The binder covered a surface made of strands, a short loop and part of a helical stretch on a SWIM-type domain-containing protein from Macrococcus. Acidic side chains lay there beside aromatic and aliphatic ones.

Target sequence: MNWRSYFKPIILERGKMYCEDDLVEVTYIDKTSINTIVYGTEDYEVEIENIDTDDMTMICDCPYALNDNYCKHIAASMMVFEELEGTVQKTNKKKQNKN

The starting design was an antibody Fv: VH: QVQLQESGPGLVKPSETLSLTCTVSGGSITTKNIDWGWIRQPPGKGLEWIGSIFYRGSTNYNPSLKSRVTISVDTSKNQFSLKMNSMTAADTAVYYCARQVVAPKIGGKVIVVGGIDYWGQGTLVTVSS VL: QSALTQPPSVSGAPGQRVAISCTGSSANLGPGGYVHWYQQLPRTAPKLLIYGDSNRASGVPDRFSGSQSGTSASLVITGLQPEDEADYFCQSFDRRLNQVVFGTGTKVTVL

Predicted complex (target, then binder):
């Protein structure tokens, strides 16, 4: 699944800036989920579950996300998950992605 | 190379507050993807997680203890601390500070994801009148 | 409140294989979650043995191995040695209660 397709290009760029500025605290991560606190003027909590499935959910408590938009905080958290997933699961990606 | 050392009183009276400090050496408390935790073990019994703190201030507490626990961090001293109110005999235990690795290092090998890679040596706290 | 369930004790002769189970629920030991194992020698702090289900910590011999399936995890010690006599704890994270959870502990006795 291409999770970037949920986001406007400017939102992805803003999310990347949060990662580059080290403003994403991972509070929980497992094989298919990540929870974060994203720091800014206000601090926001992000919860992403069932990643790479049809049941994936992406939740943030910021005002933009509460209006049914995919926010920069969610984008930043997915970028962190993607980078960390590559570190943890580098040996398994080939077979399951080809199906 | 990271070392953790607990300090504080070994004896606490019933109803009083326990105060412990953990000094981190051989590494910085301001490390990303690390939570600094407290765990206790009653003599001859199992391990109970008390809670943790990230250096920027976010905390997570065991729900059964949350009402009487405060964990804090002092980055200038490379220390984090535990306060536990309303101590009783049931709180007599060895108290450990711990380094919890929340996420792997970027670009590195598979690293402790949600586990504890360094423990302090532990300090016995006895609650007695 | 909730703990992962381990047998209270297991034993074996030197050179034998022992296995320690760690059983939880979908909330605290599900297929997406990670399980870690600690060895605690008498009167010492625990030390990390296995992390992320099956990865050995630095300096841990390859006779220690871990696995996870369903809501259970297992630590296996092959070629049992006298110095393996210790308490062993599993650990995971309970997503419903948002807390670190330890197993009840298993004493390994070398006969």
């Amino acid at each position: 699944m291409n999770w970037r397709s949920y986001f406007k290009p400017i939102i992805l760029e803003r999310g990347k800036m949060y990662c580059e500025d080290d403003l994403v605290e991972v509070t929980y991560i497992d094989k298919t989920s990540i929870n974060t606190i994203v720091y800014g003027t206000e601090d926001y909590e992000v919860e992403i579950e069932n990643i790479d499935t049809d049941d994936m959910t992406m939740i943030c408590d910021c005002p933009y996300a509460l209006n049914d938009n995919y926010c920069k905080h969610i984008a930043a958290s997915m970028m962190v998950f993607e980078e960390l997933e590559g570190t943890v699961q580098k040996t398994n990606k080939k077979k399951q992605n080809k199906n | 190379q990271v070392q953790l050392q607990e300090s504080g009183p070994g004896l606490v009276k019933p109803s009083e507050t326990l105060s412990l400090t953990c000094t981190v050496s051989g590494g910085s408390i301001t490390t990303k993807n690390i939570d600094w935790g407290w765990i206790r073990q009653p003599p001859g019994k199992g391990l109970e997680w008390i809670g943790s703190i990230f250096y920027r201030g976010s905390t997570n507490y065991n729900p059964s203890l949350k009402s009487r626990v405060t964990i804090s961090v002092d980055t200038s001293k490379n220390q984090f601390s535990l306060k536990m109110n309303s101590m009783t005999a049931a709180d007599t235990a060895v108290y450990y500070c711990a380094r919890q690795v929340v996420a792997p290092k970027i670009g590195g090998k598979v690293i402790v994801v949600g586990g504890i890679d360094y423990w302090g040596q532990g300090t016995l706290v006895t609650v007695s009148s | 409140q909730s703990a992962l369930t381990q047998p209270p004790s297991v034993s074996g002769a030197p050179g034998q294989r022992v296995a320690i189970s760690c059983t939880g629920s979908s909330a605290n030991l599900g297929p997406g979650g990670y399980v870690h194992w600690y060895q605690q020698l008498p009167r010492t702090a625990p030390k990390l043995l296995i992390y992320g289900d099956s990865n050995r910590a630095s300096g841990v011999p390859d006779r220690f191995s871990g696995s996870q399936s369903g809501t259970s995890a297992s630590l296996v010690i092959t070629g049992l040695q006298p110095e393996d006599e210790a308490d062993y704890f599993c650990q995971s994270f309970d997503r419903r209660l948002n807390q670190v959870v330890f197993g009840t502990g298993t004493k390994v006795t070398v006969l």

Residues were numbered sequentially along each chain, not by an antibody convention. All structures and binding effects described here were computed, and none was measured. Each round altered the template, meaning the best design up to that point.

Round 1 changed heavy-chain valine 102 to alanine and isoleucine 106 to tryptophan, both in CDR-H3. Val102 had rested against target Val26 and Thr27, and Ile106 against target Glu83. In terms of predicted binding, the pair was a large step backward from the template. The variant could not be placed reliably on the target. Alanine may have left a gap against the strand, or tryptophan may have been too bulky; the effects could not be separated.

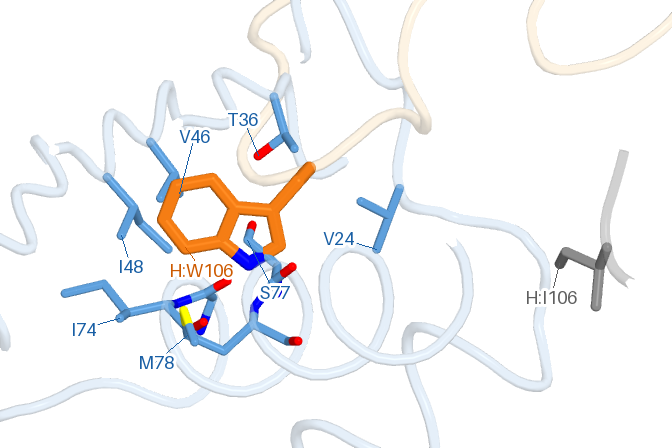
Heavy-chain isoleucine 106 to tryptophan, overlaid on the template's pose near target Val24, Ile74, Ser77 and Met78, with the old side chain gray, the new one orange and target residues blue. Throughout, dashed lines are the polar contacts of just the one model drawn; a bond that most other predictions lack is treated as absent in the text.

Round 2 changed heavy-chain threonine 30 to serine and valine 102 to isoleucine. Thr30, in CDR-H1, had no lasting contact with the target, while Val102 lay on target Val26 and Thr27. The modeled complex suggested that these changes tightened binding. Ser30 stayed clear, but Ile102 extended its contacts to target Tyr28. Heavy-chain Lys32 and Asn33 gained hydrogen bonds to target Asp22 and Glu25 respectively, while heavy-chain Ser58 lost its bond to Glu25. Isoleucine's extra carbon plausibly filled the space better while keeping valine's branched shape, though it was never tested alone. This variant became the template.

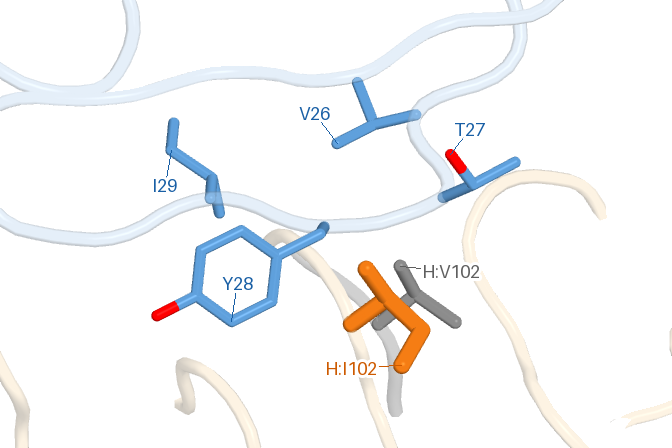
Heavy-chain valine 102 to isoleucine beside target Val26, Thr27, Tyr28 and Ile29.

Round 3 changed light-chain aspartate 53 to glutamate and phenylalanine 93 to leucine. Asp53, in CDR-L2, had formed a salt bridge with target Lys31, and Phe93, in CDR-L3, had leaned on target Tyr28. The binder with these changes was predicted to underperform the template by a wide margin. No dependable pose emerged. Glutamate kept the charge but may have overshot the lysine, and leucine gave up a flat aromatic face.

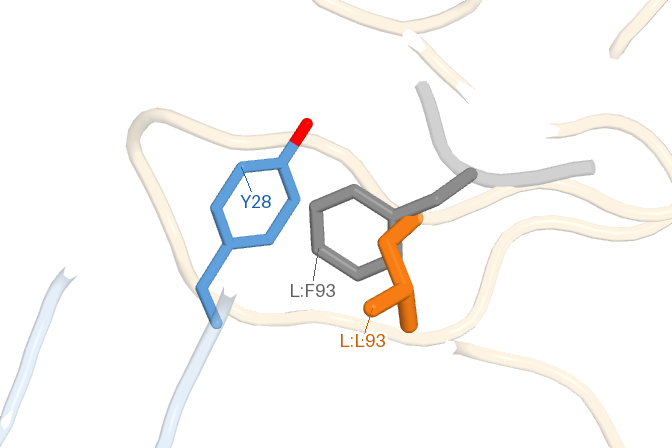
Light-chain phenylalanine 93 to leucine beside target Tyr28.

Round 4 paired light-chain phenylalanine 93 to leucine with light-chain arginine 56 to glycine. Arg56, in CDR-L2, had only grazed target Lys95, and Phe93 lay against target Tyr28. When these changes were introduced, the computed complex was weaker. Leu93 still reached Tyr28 and Gly56 was out of contact, while the heavy-chain Lys32 and Asn33 hydrogen bonds from round 2 disappeared. Leucine perhaps fitted the tyrosine less well. Since a pose survived here, light-chain Glu53 may have contributed to the larger predicted loss in round 3.

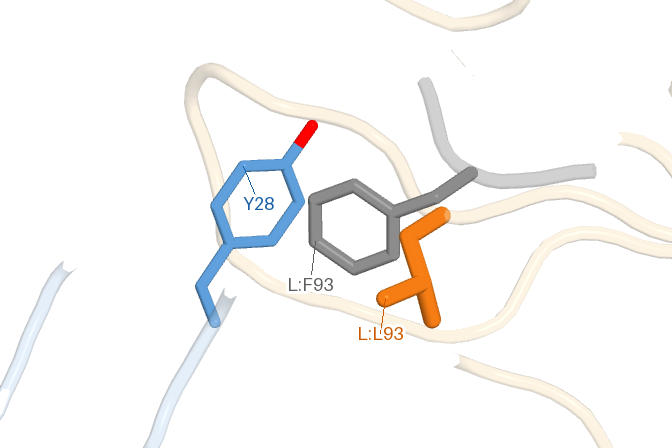
Light-chain phenylalanine 93 to leucine in the round 4 variant, with target Tyr28.

Round 5 changed heavy-chain tyrosine 55 to phenylalanine and light-chain phenylalanine 93 to tryptophan. Tyr55, in CDR-H2, had brushed target Glu25, and Phe93 was again the partner of target Tyr28. For predicted binding, this was a major setback relative to the template. The binding geometry was too uncertain to read contacts from. Tryptophan may have crowded Tyr28, although the loss of the Tyr55 hydroxyl could also have mattered.

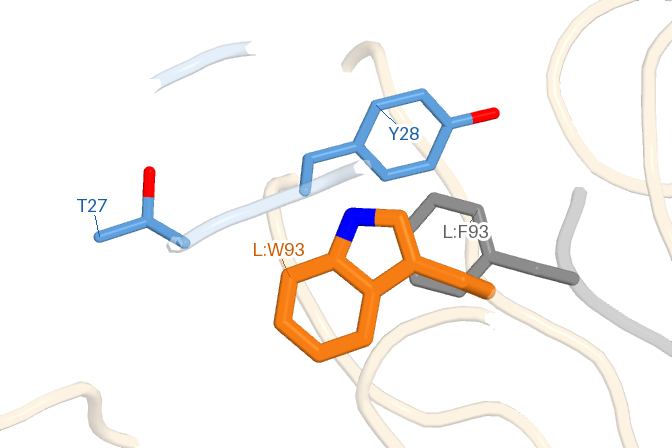
Light-chain phenylalanine 93 to tryptophan near target Thr27 and Tyr28.

Round 6 changed light-chain glycine 32 to lysine and phenylalanine 93 to tyrosine. Gly32, in CDR-L1, had shared a backbone-to-backbone hydrogen bond with target Lys31, and Phe93 had contacted target Tyr28. The model suggested that the pair greatly loosened binding. Yet both interactions persisted, and light-chain Lys32 also touched target Thr32 and hydrogen-bonded to target Asn50. The contacts did not explain the result. The loop may have needed glycine's flexibility, or position 93 may have favored phenylalanine's exact shape.

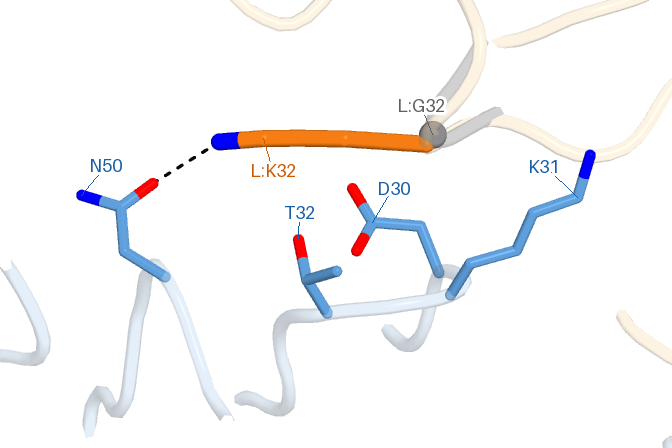
Light-chain glycine 32 to lysine among target Asp30, Lys31, Thr32 and Asn50.

Round 7 changed heavy-chain phenylalanine 54 to tyrosine and serine 58 to arginine, both in CDR-H2. In the template, Phe54 sat against target Thr27, and Ser58 made no consistent contact. The resulting binder was predicted to outbind the template. Tyr54 lay against target Glu25, while Arg58 formed a salt bridge with Glu25 and leaned on Thr27. Heavy-chain Val113 met target Ile29, though heavy-chain Lys32 lost some contacts and heavy-chain Lys109 approached the like-charged target Lys94. A long cationic side chain and a more polar ring probably suited the exposed glutamate. Both changes were carried forward.

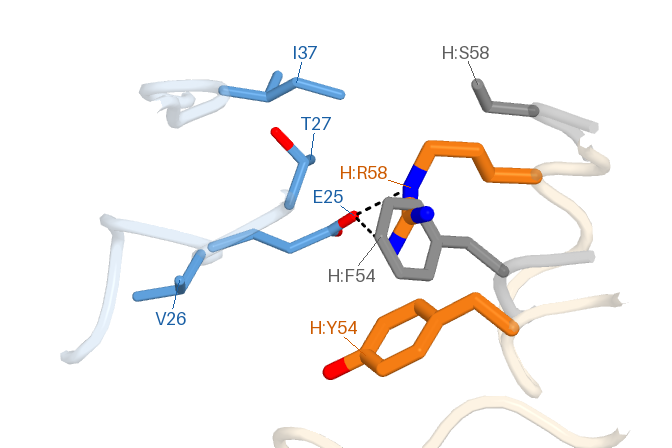
Heavy-chain phenylalanine 54 to tyrosine and serine 58 to arginine, with target Glu25, Val26, Thr27 and Ile37.

Round 8 changed only heavy-chain valine 112 to phenylalanine, at a CDR-H3 position with no persistent target contact. With this change in place, the predicted complex was weaker. Phe112 did not engage the target either, and heavy-chain Lys109 actually moved away from target Lys94, so the contacts offered no explanation. The larger ring may have disturbed the shape of the loop.

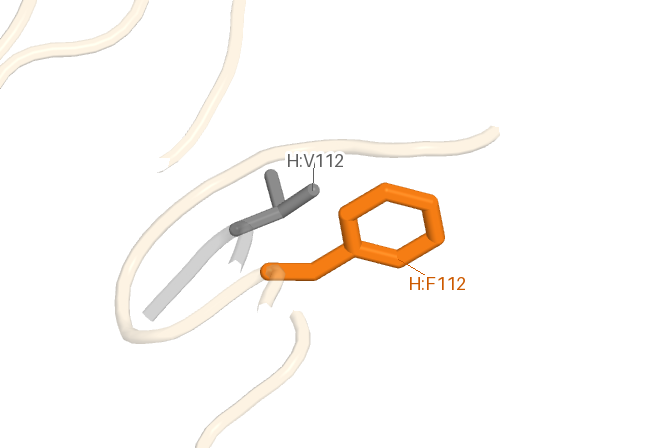
Heavy-chain valine 112 to phenylalanine, with no target residue near enough to draw.

Round 9 changed heavy-chain lysine 32 to serine and light-chain asparagine 55 to leucine. Lys32 had held a salt bridge with target Asp22, while Asn55, in CDR-L2, had skimmed target Lys95. In terms of modeled binding, the pair was a step down from the template. Ser32 scarcely reached Asp22, and Leu55 settled against target Thr91 and Asn92. Heavy-chain Asp35 came close to the like-charged target Glu25, and heavy-chain Val113 left target Ile29. The new leucine contacts probably could not make up for the lost charge pairing.

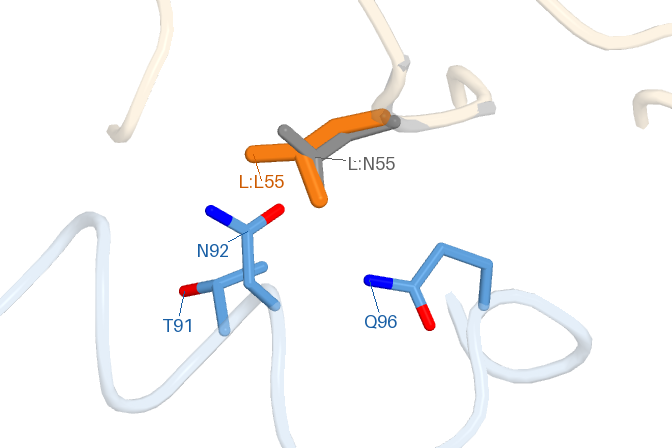
Light-chain asparagine 55 to leucine near target Thr91, Asn92 and Gln96, with the template overlaid on the new pose.

Round 10 changed light-chain proline 31 to glutamine and tyrosine 34 to lysine, both in CDR-L1. The Pro31 backbone had hydrogen-bonded to target Lys31, and Tyr34 had covered target Asp30 and Lys31. The calculation suggested much looser binding than the template's. It gave no trustworthy arrangement of the complex. Removing proline may have relaxed the loop, and lysine would have replaced a broad ring with a positive charge next to the target's own lysine.

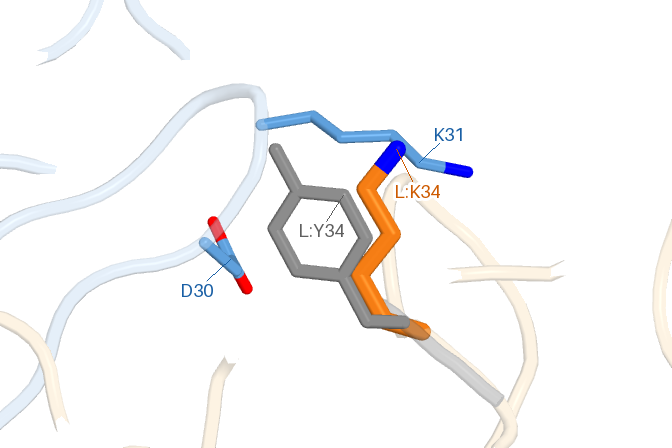
Light-chain tyrosine 34 to lysine, overlaid on the template's pose beside target Asp30 and Lys31.

Round 11 changed heavy-chain isoleucine 102 to threonine and light-chain tyrosine 34 to leucine. Ile102 had pressed against target Val26 and Thr27, and Tyr34 against target Asp30 and Lys31. This binder was expected to fall far short of the template. Its position on the target was again uncertain. Threonine was smaller and more polar than isoleucine, and leucine lacked tyrosine's ring, so either could have weakened the packing.

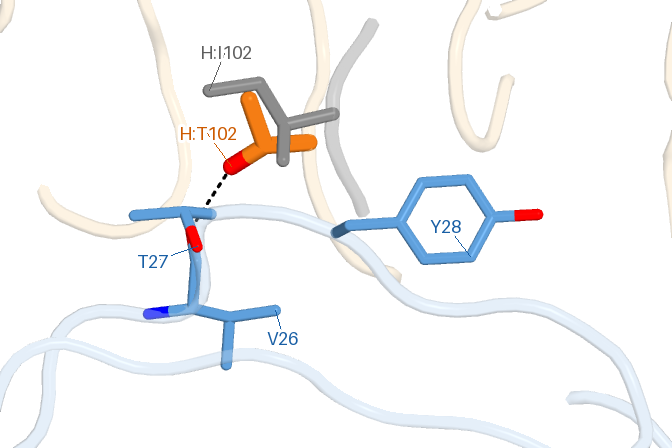
Heavy-chain isoleucine 102 to threonine near target Val26, Thr27 and Tyr28.

Round 12 changed heavy-chain arginine 56 to histidine and light-chain glycine 33 to lysine. Arg56, in CDR-H2, had made only glancing contact with target Glu25 and Tyr39, and the Gly33 backbone had hydrogen-bonded to target Lys31. When the pair was introduced, the modeled complex was tighter. His56 hydrogen-bonded to Glu25 and Tyr39, and Lys33 formed a salt bridge with target Asp30. The backbone bonds from light-chain positions 31 and 33 to target Lys31 were lost. The compact histidine and the new charge pair seemingly outweighed that cost, and both entered the template.

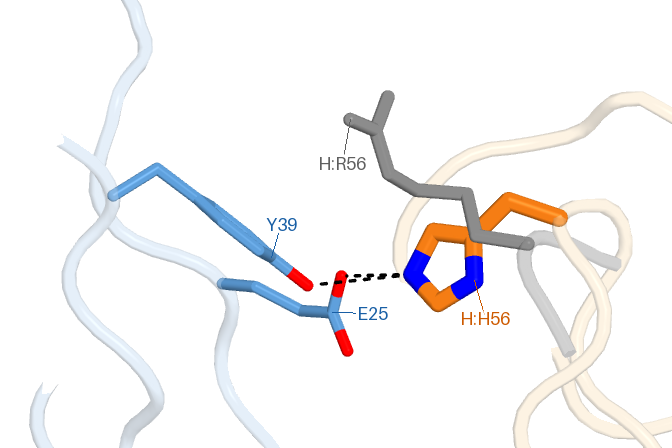
Heavy-chain arginine 56 to histidine with target Glu25 and Tyr39.

Round 13 changed heavy-chain isoleucine 102 to leucine and light-chain arginine 95 to asparagine. Ile102 had lain on target Val26 and Thr27. Arg95, in CDR-L3, had rested on target Tyr28, formed a salt bridge with Glu49, and hydrogen-bonded to Asn35 and the Ile48 backbone. Predicted binding took a large step backward. Asn95 kept only the Tyr28 contact, Leu102 merely skimmed the strand, and heavy-chain His56 lost its hydrogen bonds. Asparagine, short and neutral, probably could not replace the arginine network, and leucine's different branching may have added to the loss.

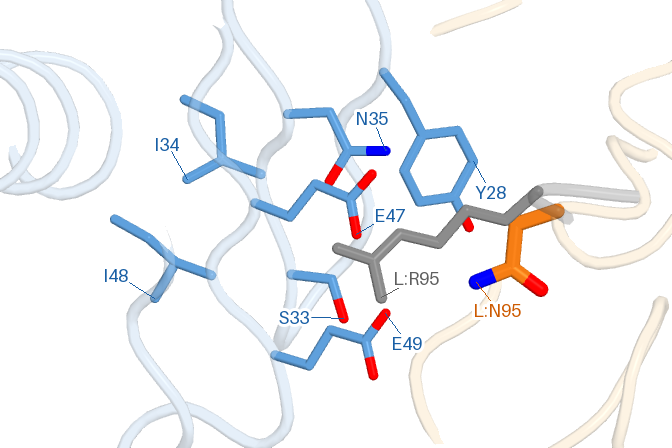
Light-chain arginine 95 to asparagine near target Tyr28, Asn35, Ile48 and Glu49.

Round 14 changed only heavy-chain isoleucine 111 to threonine, in CDR-H3, where Ile111 had touched target Val88. The modeled complex suggested that this tightened binding. Thr111 made no regular contact with the target, and nothing was gained elsewhere, so the contacts did not account for the improvement. A smaller, polar residue may have suited this edge of the interface. The change was kept.

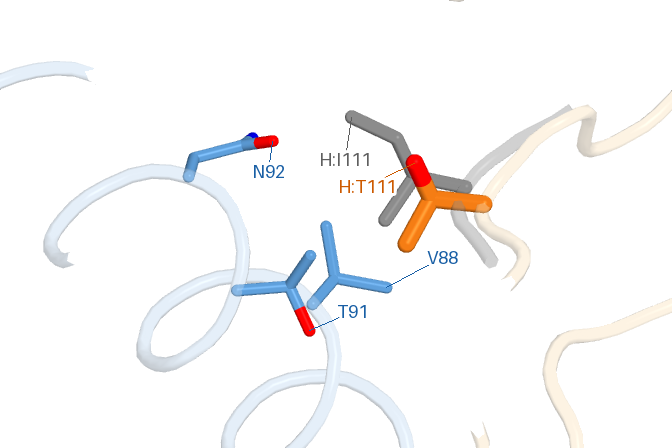
Heavy-chain isoleucine 111 to threonine near target Val88, Thr91 and Asn92.

Round 15 changed heavy-chain tyrosine 54 to phenylalanine and light-chain lysine 33 to glycine, restoring the starting residues. Tyr54 had lain against target Glu25, and Lys33 had paired with target Asp30. This binder was predicted to underperform the template badly. Phe54 still touched Glu25, and the light-chain backbone bonds to target Lys31 returned, but the Asp30 salt bridge was gone and heavy-chain Val113 left target Ile29. This supported a role for the lysine's charge, the tyrosine's hydroxyl or both.

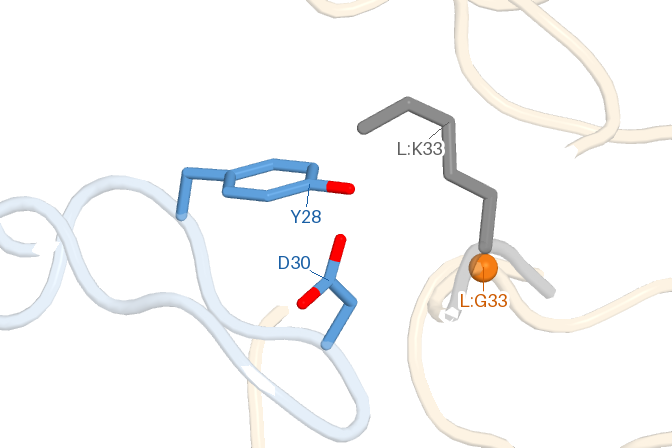
Light-chain lysine 33 to glycine near target Tyr28 and Asp30.

The best design overall came from round 14 and was predicted to bind far better than the start. It carried heavy-chain Ser30, Tyr54, His56, Arg58, Ile102 and Thr111, and light-chain Lys33, and its modeled interface was well defined.

Final sequence: VH: QVQLQESGPGLVKPSETLSLTCTVSGGSISTKNIDWGWIRQPPGKGLEWIGSIYYHGRTNYNPSLKSRVTISVDTSKNQFSLKMNSMTAADTAVYYCARQVIAPKIGGKVTVVGGIDYWGQGTLVTVSS VL: QSALTQPPSVSGAPGQRVAISCTGSSANLGPGKYVHWYQQLPRTAPKLLIYGDSNRASGVPDRFSGSQSGTSASLVITGLQPEDEADYFCQSFDRRLNQVVFGTGTKVTVL

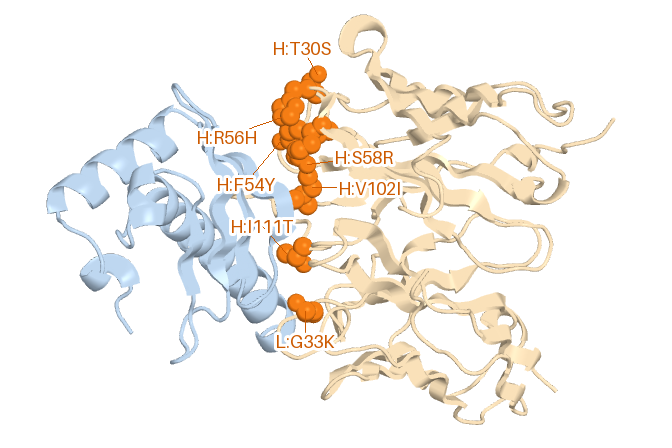
The whole final complex, with the target pale blue, the binder pale orange and the side chains that differ from the start as orange spheres.

Since most changes came in pairs, the preferences at single positions remained inferences. The predictions favored positive side chains facing the target's acids: heavy-chain Lys32 at Asp22, heavy-chain Arg58 at Glu25, light-chain Lys33 at Asp30 and light-chain Arg95 at Glu49. Target Glu25 also suited the polar rings of heavy-chain Tyr54 and His56, while target Lys31 was held by light-chain Asp53, Tyr34 and the Gly32 backbone.

For packing, the predictions favored heavy-chain Ile102 on target Val26 and Thr27, and light-chain Phe93 on target Tyr28. Heavy-chain Pro104 and Ile106 met the helical stretch around target Leu84, and heavy-chain Val113 met target Ile29. In CDR-H3, threonine was preferred to isoleucine at 111, and valine to phenylalanine at 112. The predictions argued against replacing light-chain Phe93 or Tyr34, shrinking or rebranching heavy-chain residue 102, and giving up salt bridges, even for new contacts elsewhere.